Mutating a nanobody against an ArsR-type helix-turn-helix protein

The starting design was a nanobody set against two loops of an HTH ArsR-type domain-containing protein from Methanobrevibacter. All structures and outcomes here were computed, and none was measured.

Target sequence: MEEELIEVISIVQSSENIEKILNYLENRIKTPTKIAKALNLSQANVSRTLKKLMKYGLVEILNPSVKVGRLYTITDLGKKALYYAKK

Starting nanobody, numbered sequentially rather than by an antibody scheme: QVQLQESGGGLVQAGGSLRLSCAASGSLSTLRSAGWYRQAPGKQRELVAVILGVLFEYADSVKGRFTISRDNAKNTVYLQMDSLRPEDTAVYYCNAVDREDLSEDYWGQGTQVTVSS

Co-folded model of the target and the binder:
Amino acid sequence: MEEELIEVISIVQSSENIEKILNYLENRIKTPTKIAKALNLSQANVSRTLKKLMKYGLVEILNPSVKVGRLYTITDLGKKALYYAKK
Amino acid sequence: QVQLQESGGGLVQAGGSLRLSCAASGSLSTLRSAGWYRQAPGKQRELVAVILGVLFEYADSVKGRFTISRDNAKNTVYLQMDSLRPEDTAVYYCNAVDREDLSEDYWGQGTQVTVSS
């Protein structure tokens, strides 16, 4: 548990884009397209970043059976990692 | 395992309103998120609205006209549809995702909404 948290804090600290995306999703449910538009990031960058965040359990998909228009939000672990990464 | 059953569809004139209901066979507390999707003939199923706790998201085409809500006491998710347009004509499906197994989701059988001009 403590080792897992340390790892994900490091992941958040490794990229400004990760911090921006998690911060944006803290109170929102959004598609990759809407995230990209809101943060002025490329869709490719957002998609790659969300894939990484999924791998580490920092975000989750709310409609997993859907191939187009997948909705993402931050997990409890993601919120915790974001909180400690900003200290 | 949860079963979902939609009701409230029907024929309505443009500008009218309908309220769809999705009754769950168990407590809504066993579900993480719930939502509404629609599919018109010859088109792909598309998101209409989703609810996760206090958070909501809508398709751009319905934002400001449709409202998703839930009533945990009645184990029911609602879609209030106002200012209906002919392009809202579709079969509407309720969807929910299991709280414990996020790879598990449930779908209703669908309810037809037809909006005449």
């Amino acid at each position: 548990m403590e080792e897992e948290l340390i790892e994900v804090i490091s992941i958040v600290q490794s990229s400004e884009n990760i911090e921006k995306i998690l911060n944006y999703l803290e109170n929102r449910i959004k598609t990759p397209t809407k995230i990209a538009k809101a943060l002025n990031l490329s869709q490719a960058n957002v998609s790659r970043t969300l894939k990484k965040l999924m791998k580490y359990g920092l975000v989750e998909i709310l409609n997993p059976s859907v191939k187009v228009g997948r909705l993402y939000t931050i997990t409890d672990l993601g919120k915790k990692a974001l909180y400690y990464a900003k200290k | 395992q949860v079963q979902l059953q939609e009701s409230g569809g029907g024929l309505v004139q443009a500008g009218g309103s309908l309220r769809l209901s999705c009754a769950a066979s168990g407590s809504l507390s066993t579900l993480r998120s719930a939502g509404w999707y629609r599919q018109a003939p010859g088109k792909q199923r598309e998101l209409v609205a989703v609810i996760l706790g206090v958070l909501f998201e809508y398709a751009d085409s319905v934002k400001g006209r449709f409202t998703i809500s839930r009533d945990n006491a009645k184990n029911t998710v609602y879609l209030q549809m106002d200012s209906l347009r002919p392009e809202d004509t579709a079969v509407y499906y309720c969807n929910a995702v299991d709280r414990e197994d996020l790879s598990e989701d449930y779908w209703g059988q669908g309810t037809q909404v037809t909006v005449s001009s």

Binder CDR2 lay across target Asn27, Ile29, Leu62 and Leu71, with binder Glu57 and Asp60 forming salt bridges at target Lys30 and Lys34. CDR1 met target Glu60 and the Leu62 backbone, while CDR3 and framework Tyr37 followed the target loop from Asn63 to Val66. Each variant was built on and compared with the reference, the best design up to that point.

The first variant combined R32K in CDR1 with L52G in CDR2. Binder Arg32 had formed a salt bridge with target Glu60, and Leu52 had rested on target Ile29 and Leu62. The calculation rated it about level, so the reference stood. Lys32 kept the bridge and added a hydrogen bond to the target Ile61 backbone. Gly52 gave up most of the leucine's contact, but neighboring binder residues picked up packing, which may have compensated.

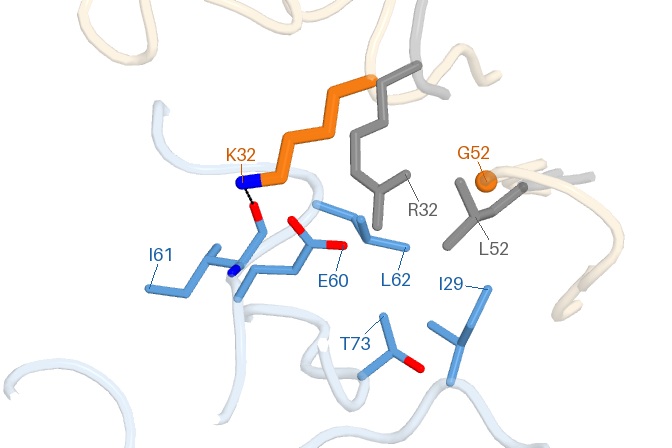
R32K and L52G near target Ile29, Glu60, Ile61 and Leu62, with old side chains gray, new ones orange and target residues blue. Each close-up shows one of several predicted models, with close polar atoms joined by dashes; some don't hold up in repeat predictions, and the text doesn't count them.

L102P and E104V both fell in CDR3, where Leu102 had grazed target Glu60 and Pro64, and Glu104 had no lasting contact. The pair was predicted to bind better and became the reference. Pro102 only brushed target Pro64, Val104 stayed clear, and binder Ser33 lost its hydrogen bond, so contacts did not explain the gain. A stiffer loop or the removal of a negative charge might have helped.

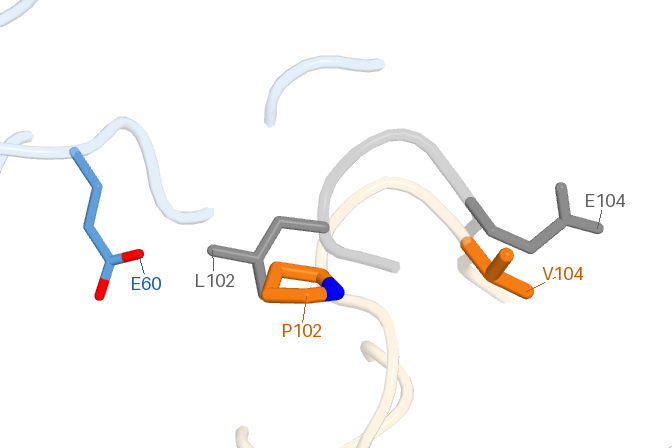
L102P and E104V, shown with target Glu60.

V97F enlarged a CDR3 residue that, in this reference, only skimmed target Leu62. It came out behind in the prediction and was dropped. Phe97 packed against target Leu62, Asn63 and Pro64, so added contact was not enough. The ring may have been too bulky for the loop to sit comfortably.

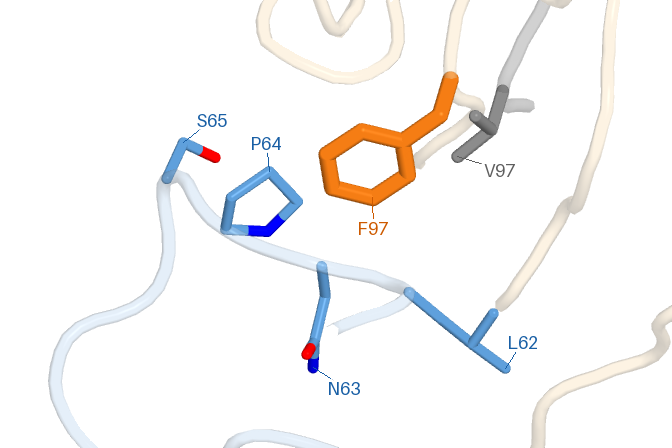
V97F beside target Leu62, Asn63, Pro64 and Ser65.

V50Q replaced a CDR2 valine that lay against target Leu71. Predicted binding was essentially unchanged, and the valine stayed. Gln50 reached target Ile29 as well as Leu71, but the cost of placing a polar amide among hydrophobic side chains perhaps canceled the benefit.

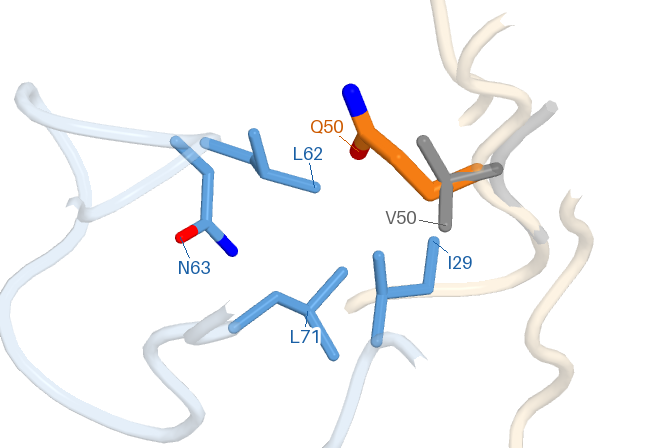
V50Q among target Ile29, Leu62, Asn63 and Leu71.

R32M was paired with F56W. Binder Arg32 had held the bridge to target Glu60, while Phe56 in CDR2 had hardly met target Ile29. The calculation disfavored this variant. Met32 merely grazed target Leu62, and Trp56 remained peripheral. Loss of the charge pair was the likelier cause, though the tryptophan could have contributed.

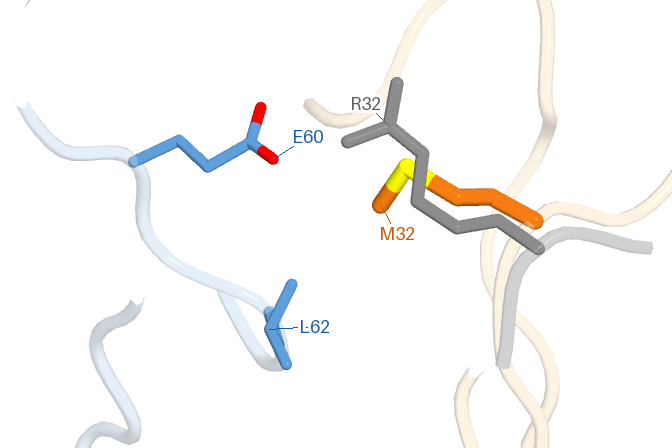
R32M near target Glu60 and Leu62.

L52Y and F56T changed the CDR2 leucine lying on target Ile29 and Leu62 and the phenylalanine at the edge of Ile29. This was a better predicted binder, and both mutations were carried forward. Tyr52 hydrogen-bonded to target Glu60 and packed on Glu60, Leu62 and Thr73, while binder Ser33 regained its bond to the target Leu62 backbone. Tyrosine plausibly suited this spot by offering a ring to the leucine and a hydroxyl to the acid. Thr56 made little contact, but its share could not be separated.

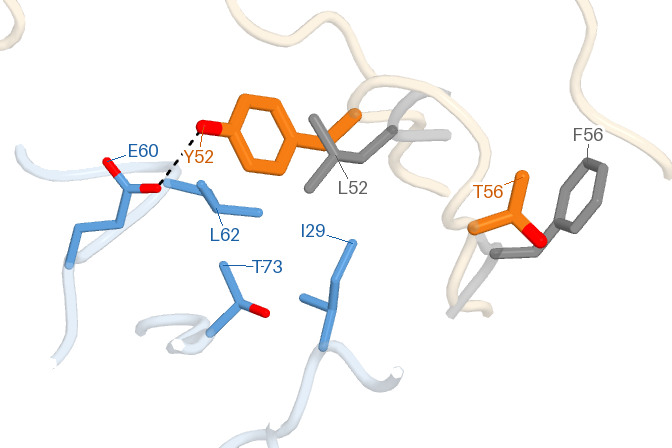
L52Y and F56T with target Ile29, Glu60, Leu62 and Thr73.

V50L returned to binder Val50, which now touched target Ile29 and Leu71. It came out ahead in the prediction and became the reference. Leu50 lay against target Leu62, Asn63 and Leu71; binder Glu57 also gained target Leu71, and framework Trp107 reached target Val66. Set beside the earlier glutamine, this suggested that extra length paid off when the side chain stayed nonpolar.

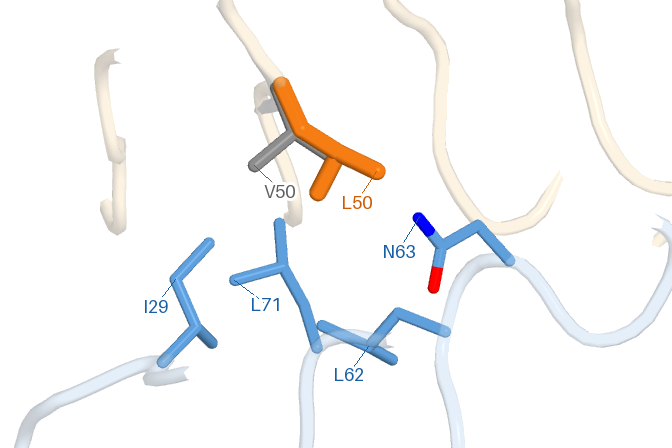
V50L among target Ile29, Leu62, Asn63 and Leu71.

S33V and S103W replaced the CDR1 serine bonded to the target Leu62 backbone and a CDR3 serine with no stable contact. The variant was predicted to bind worse. Val33 traded the hydrogen bond for packing on Leu62. Trp103 lay on target Pro64 and made a backbone hydrogen bond to Ser65, but binder Asp105 lost target Ser65 and Trp107 lost target Val66. The new contacts apparently did not repay the lost ones.

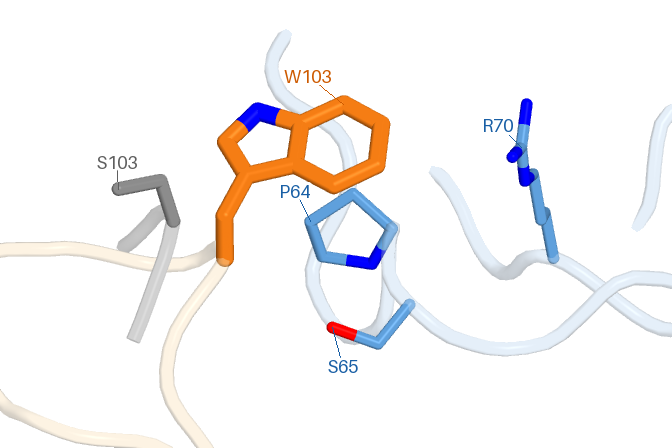
S103W near target Pro64, Ser65 and Arg70.

E57D was combined with S103W. Binder Glu57 in CDR2 had packed along target Ile29, Lys30 and Leu71 and formed salt bridges to Lys30 and Lys34; Ser103 had been free of the target. The result was a poorer predicted binder. Asp57 kept the bridges but no longer packed on Lys30, a possible cost of its shorter chain. Trp103 again met target Pro64 and Ser65, and binder Trp107 again left target Val66.

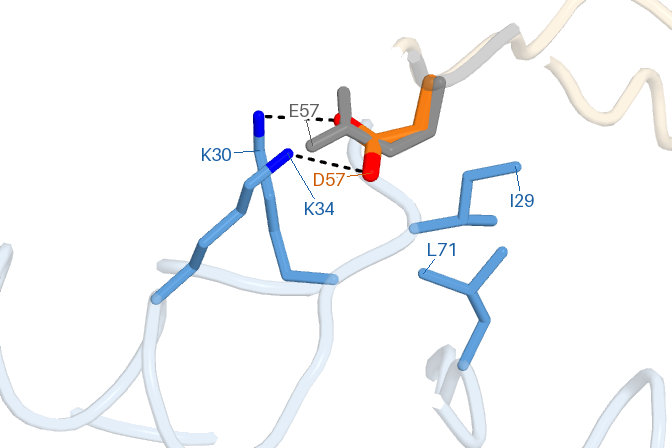
E57D with target Ile29, Lys30, Lys34 and Leu71.

E57D was then made alone, shortening the same glutamate that spanned target Ile29, Leu71 and the lysines. It was disfavored by the calculation. The salt bridges survived, while the packing on target Lys30 and the contact of binder Trp107 with target Val66 went. Charge was evidently insufficient, and glutamate's extra methylene probably allowed a closer fit.

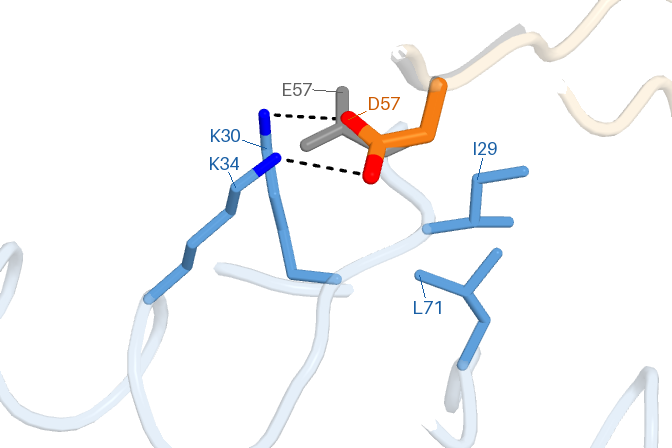
E57D alone, beside target Ile29, Lys30, Lys34 and Leu71.

R32K with S103W altered the arginine paired with target Glu60 and the unengaged CDR3 serine. The prediction showed no clear difference, and the reference was retained. Lys32 preserved the salt bridge, suggesting that either positive residue could serve. Trp103 gained target Pro64 and Ser65 while binder Trp107 lost target Val66, possibly an even trade.

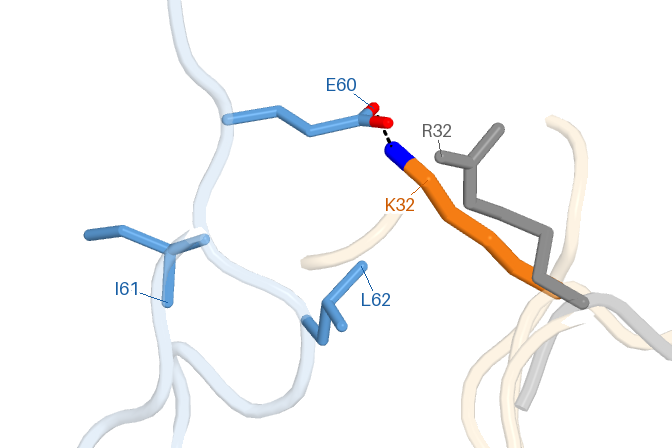
R32K near target Glu60, Ile61 and Leu62.

S33V and D105E changed two hydrogen-bonding residues: binder Ser33, at the target Leu62 backbone, and Asp105 in CDR3, at target Ser65. This variant fell far behind in the prediction. Val33 only packed on Leu62, and Glu105 scarcely reached target Pro64 and Ser65. Binder Tyr37 also lost its bond to target Asn63, and binder Tyr58 its backbone bond to target Lys34, suggesting a shift across the interface.

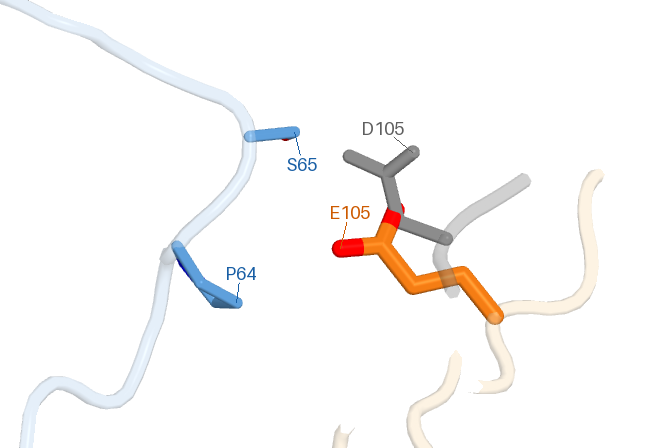
D105E beside target Pro64 and Ser65.

S103W and D105E together replaced the free CDR3 serine and the aspartate bonded to target Ser65. Predicted binding was much worse. Both new residues packed on target Pro64, and Glu105 hydrogen-bonded to Ser65, including its backbone. However, binder Leu50, Tyr58 and Trp107 lost target Asn63, Lys34 and Val66, respectively. The larger side chains may have pushed the rest of the nanobody out of position.

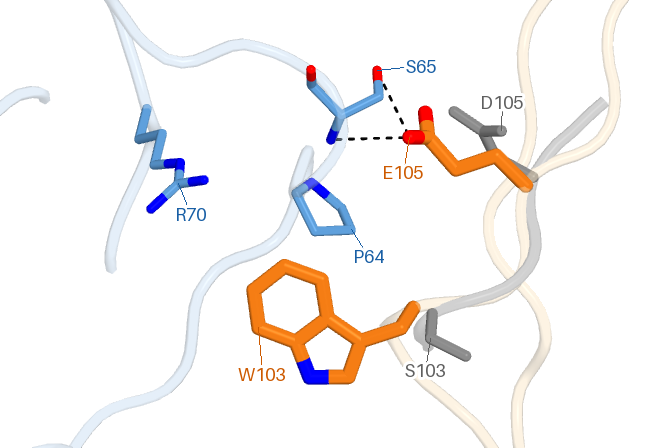
D105E and S103W with target Pro64, Ser65 and Arg70.

R32H and E57V replaced the binder's salt-bridge partners for target Glu60 and for target Lys30 and Lys34. The calculation disfavored the pair. His32 managed a hydrogen bond to Glu60, and Val57 still covered target Ile29 and Leu71, but neither formed a salt bridge. The missing charge pairs probably mattered, although the loss could not be assigned to one site.

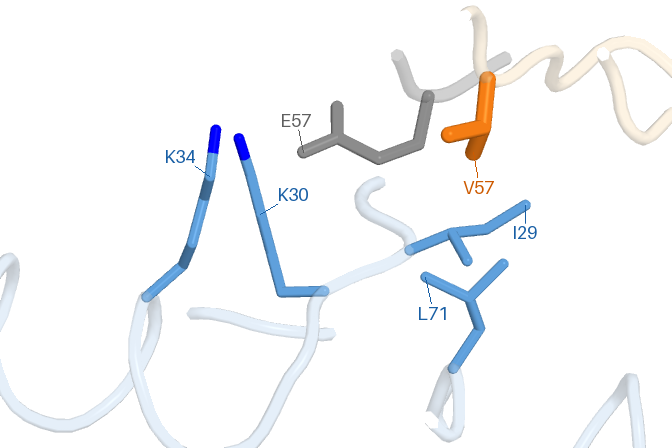
E57V near target Ile29, Lys30, Lys34 and Leu71.

G53K, at a CDR2 glycine with no regular target contact, accompanied D105E at the aspartate holding target Ser65. The variant was a poorer predicted binder. Lys53 only brushed target Asp76. Glu105 kept a bond to Ser65, yet binder Tyr37 and Leu50 both lost target Asn63, and Tyr58 lost target Lys34. The longer acid again seemed to disturb contacts elsewhere.

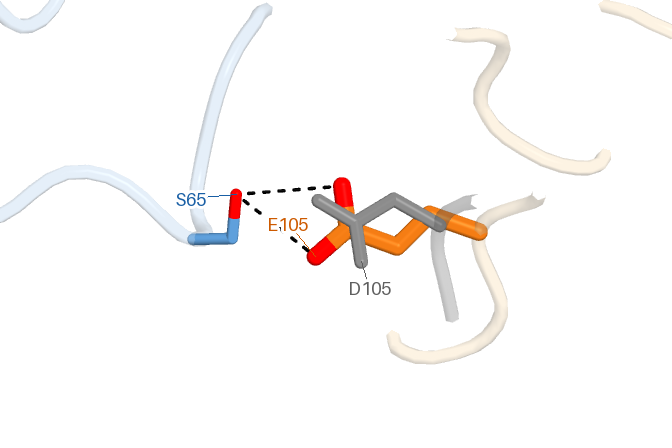
D105E with target Ser65.

E57D and D105E shortened the binder acid at target Lys30 and Lys34 and lengthened the one at target Ser65. The combination was predicted to bind far worse. Asp57 lost its salt bridges and retained only target Leu71. Glu105 packed on target Pro64 and Ser65 and bonded to the Ser65 backbone, but binder Tyr37 and Leu47 lost their contacts. Every variant with Glu105 had lost some contact with target Asn63, which implicated that mutation even though it was never tried alone.

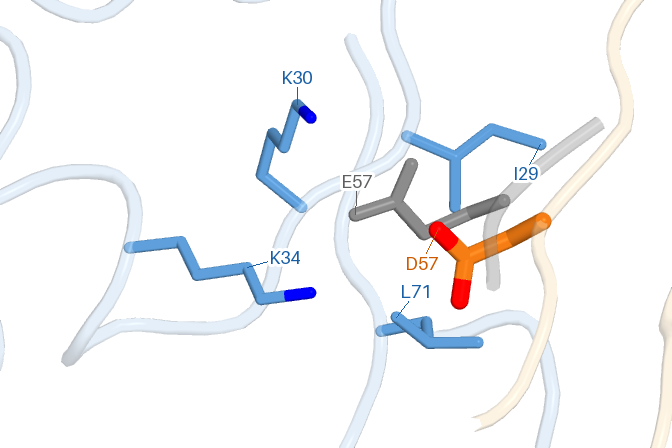
E57D among target Ile29, Lys30, Lys34 and Leu71.

The best design overall was the V50L variant, which also carried L52Y, F56T, L102P and E104V. It was predicted to bind far better than the start, with moderate confidence in the modelled interface.

Final sequence: QVQLQESGGGLVQAGGSLRLSCAASGSLSTLRSAGWYRQAPGKQRELVALIYGVLTEYADSVKGRFTISRDNAKNTVYLQMDSLRPEDTAVYYCNAVDREDPSVDYWGQGTQVTVSS

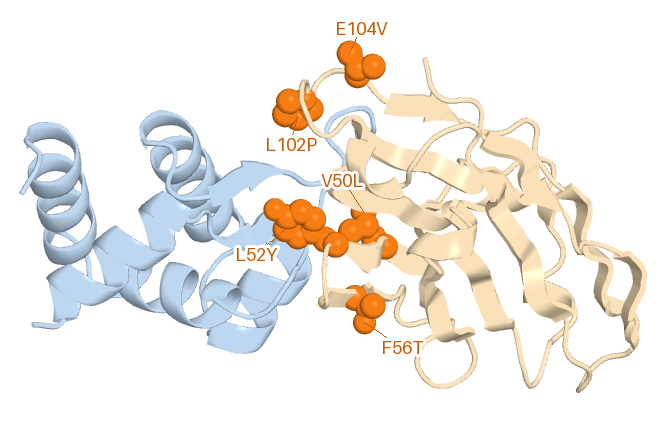
The final complex, with the target pale blue, the binder pale orange and side chains that differ from the start as orange spheres.

Against this target, the predictions favored nonpolar cover for target Ile29, Leu62 and Leu71 from binder Leu47, Leu50 and Leu55, with polar partners around it. Target Glu60 was best served by arginine or lysine at binder position 32, together with Tyr52, and target Lys30 and Lys34 by a full-length glutamate at 57. Along the target loop from Leu62 to Val66, the favored design kept hydrogen bonds from binder Ser33, Tyr37 and the short Asp105, plus packing from Trp107. Pro102 and Val104 were favored as a pair despite little contact.

The predictions argued against phenylalanine at binder position 97 and aspartate at 57 and, from combined mutations only, against glutamate at 105, valine at 33 and uncharged residues at 32 or 57. No variant with tryptophan at 103 came out ahead. Keeping a charge or adding contacts was no guarantee of better predicted binding, since side-chain length and the fit of the remaining interface appeared to matter too.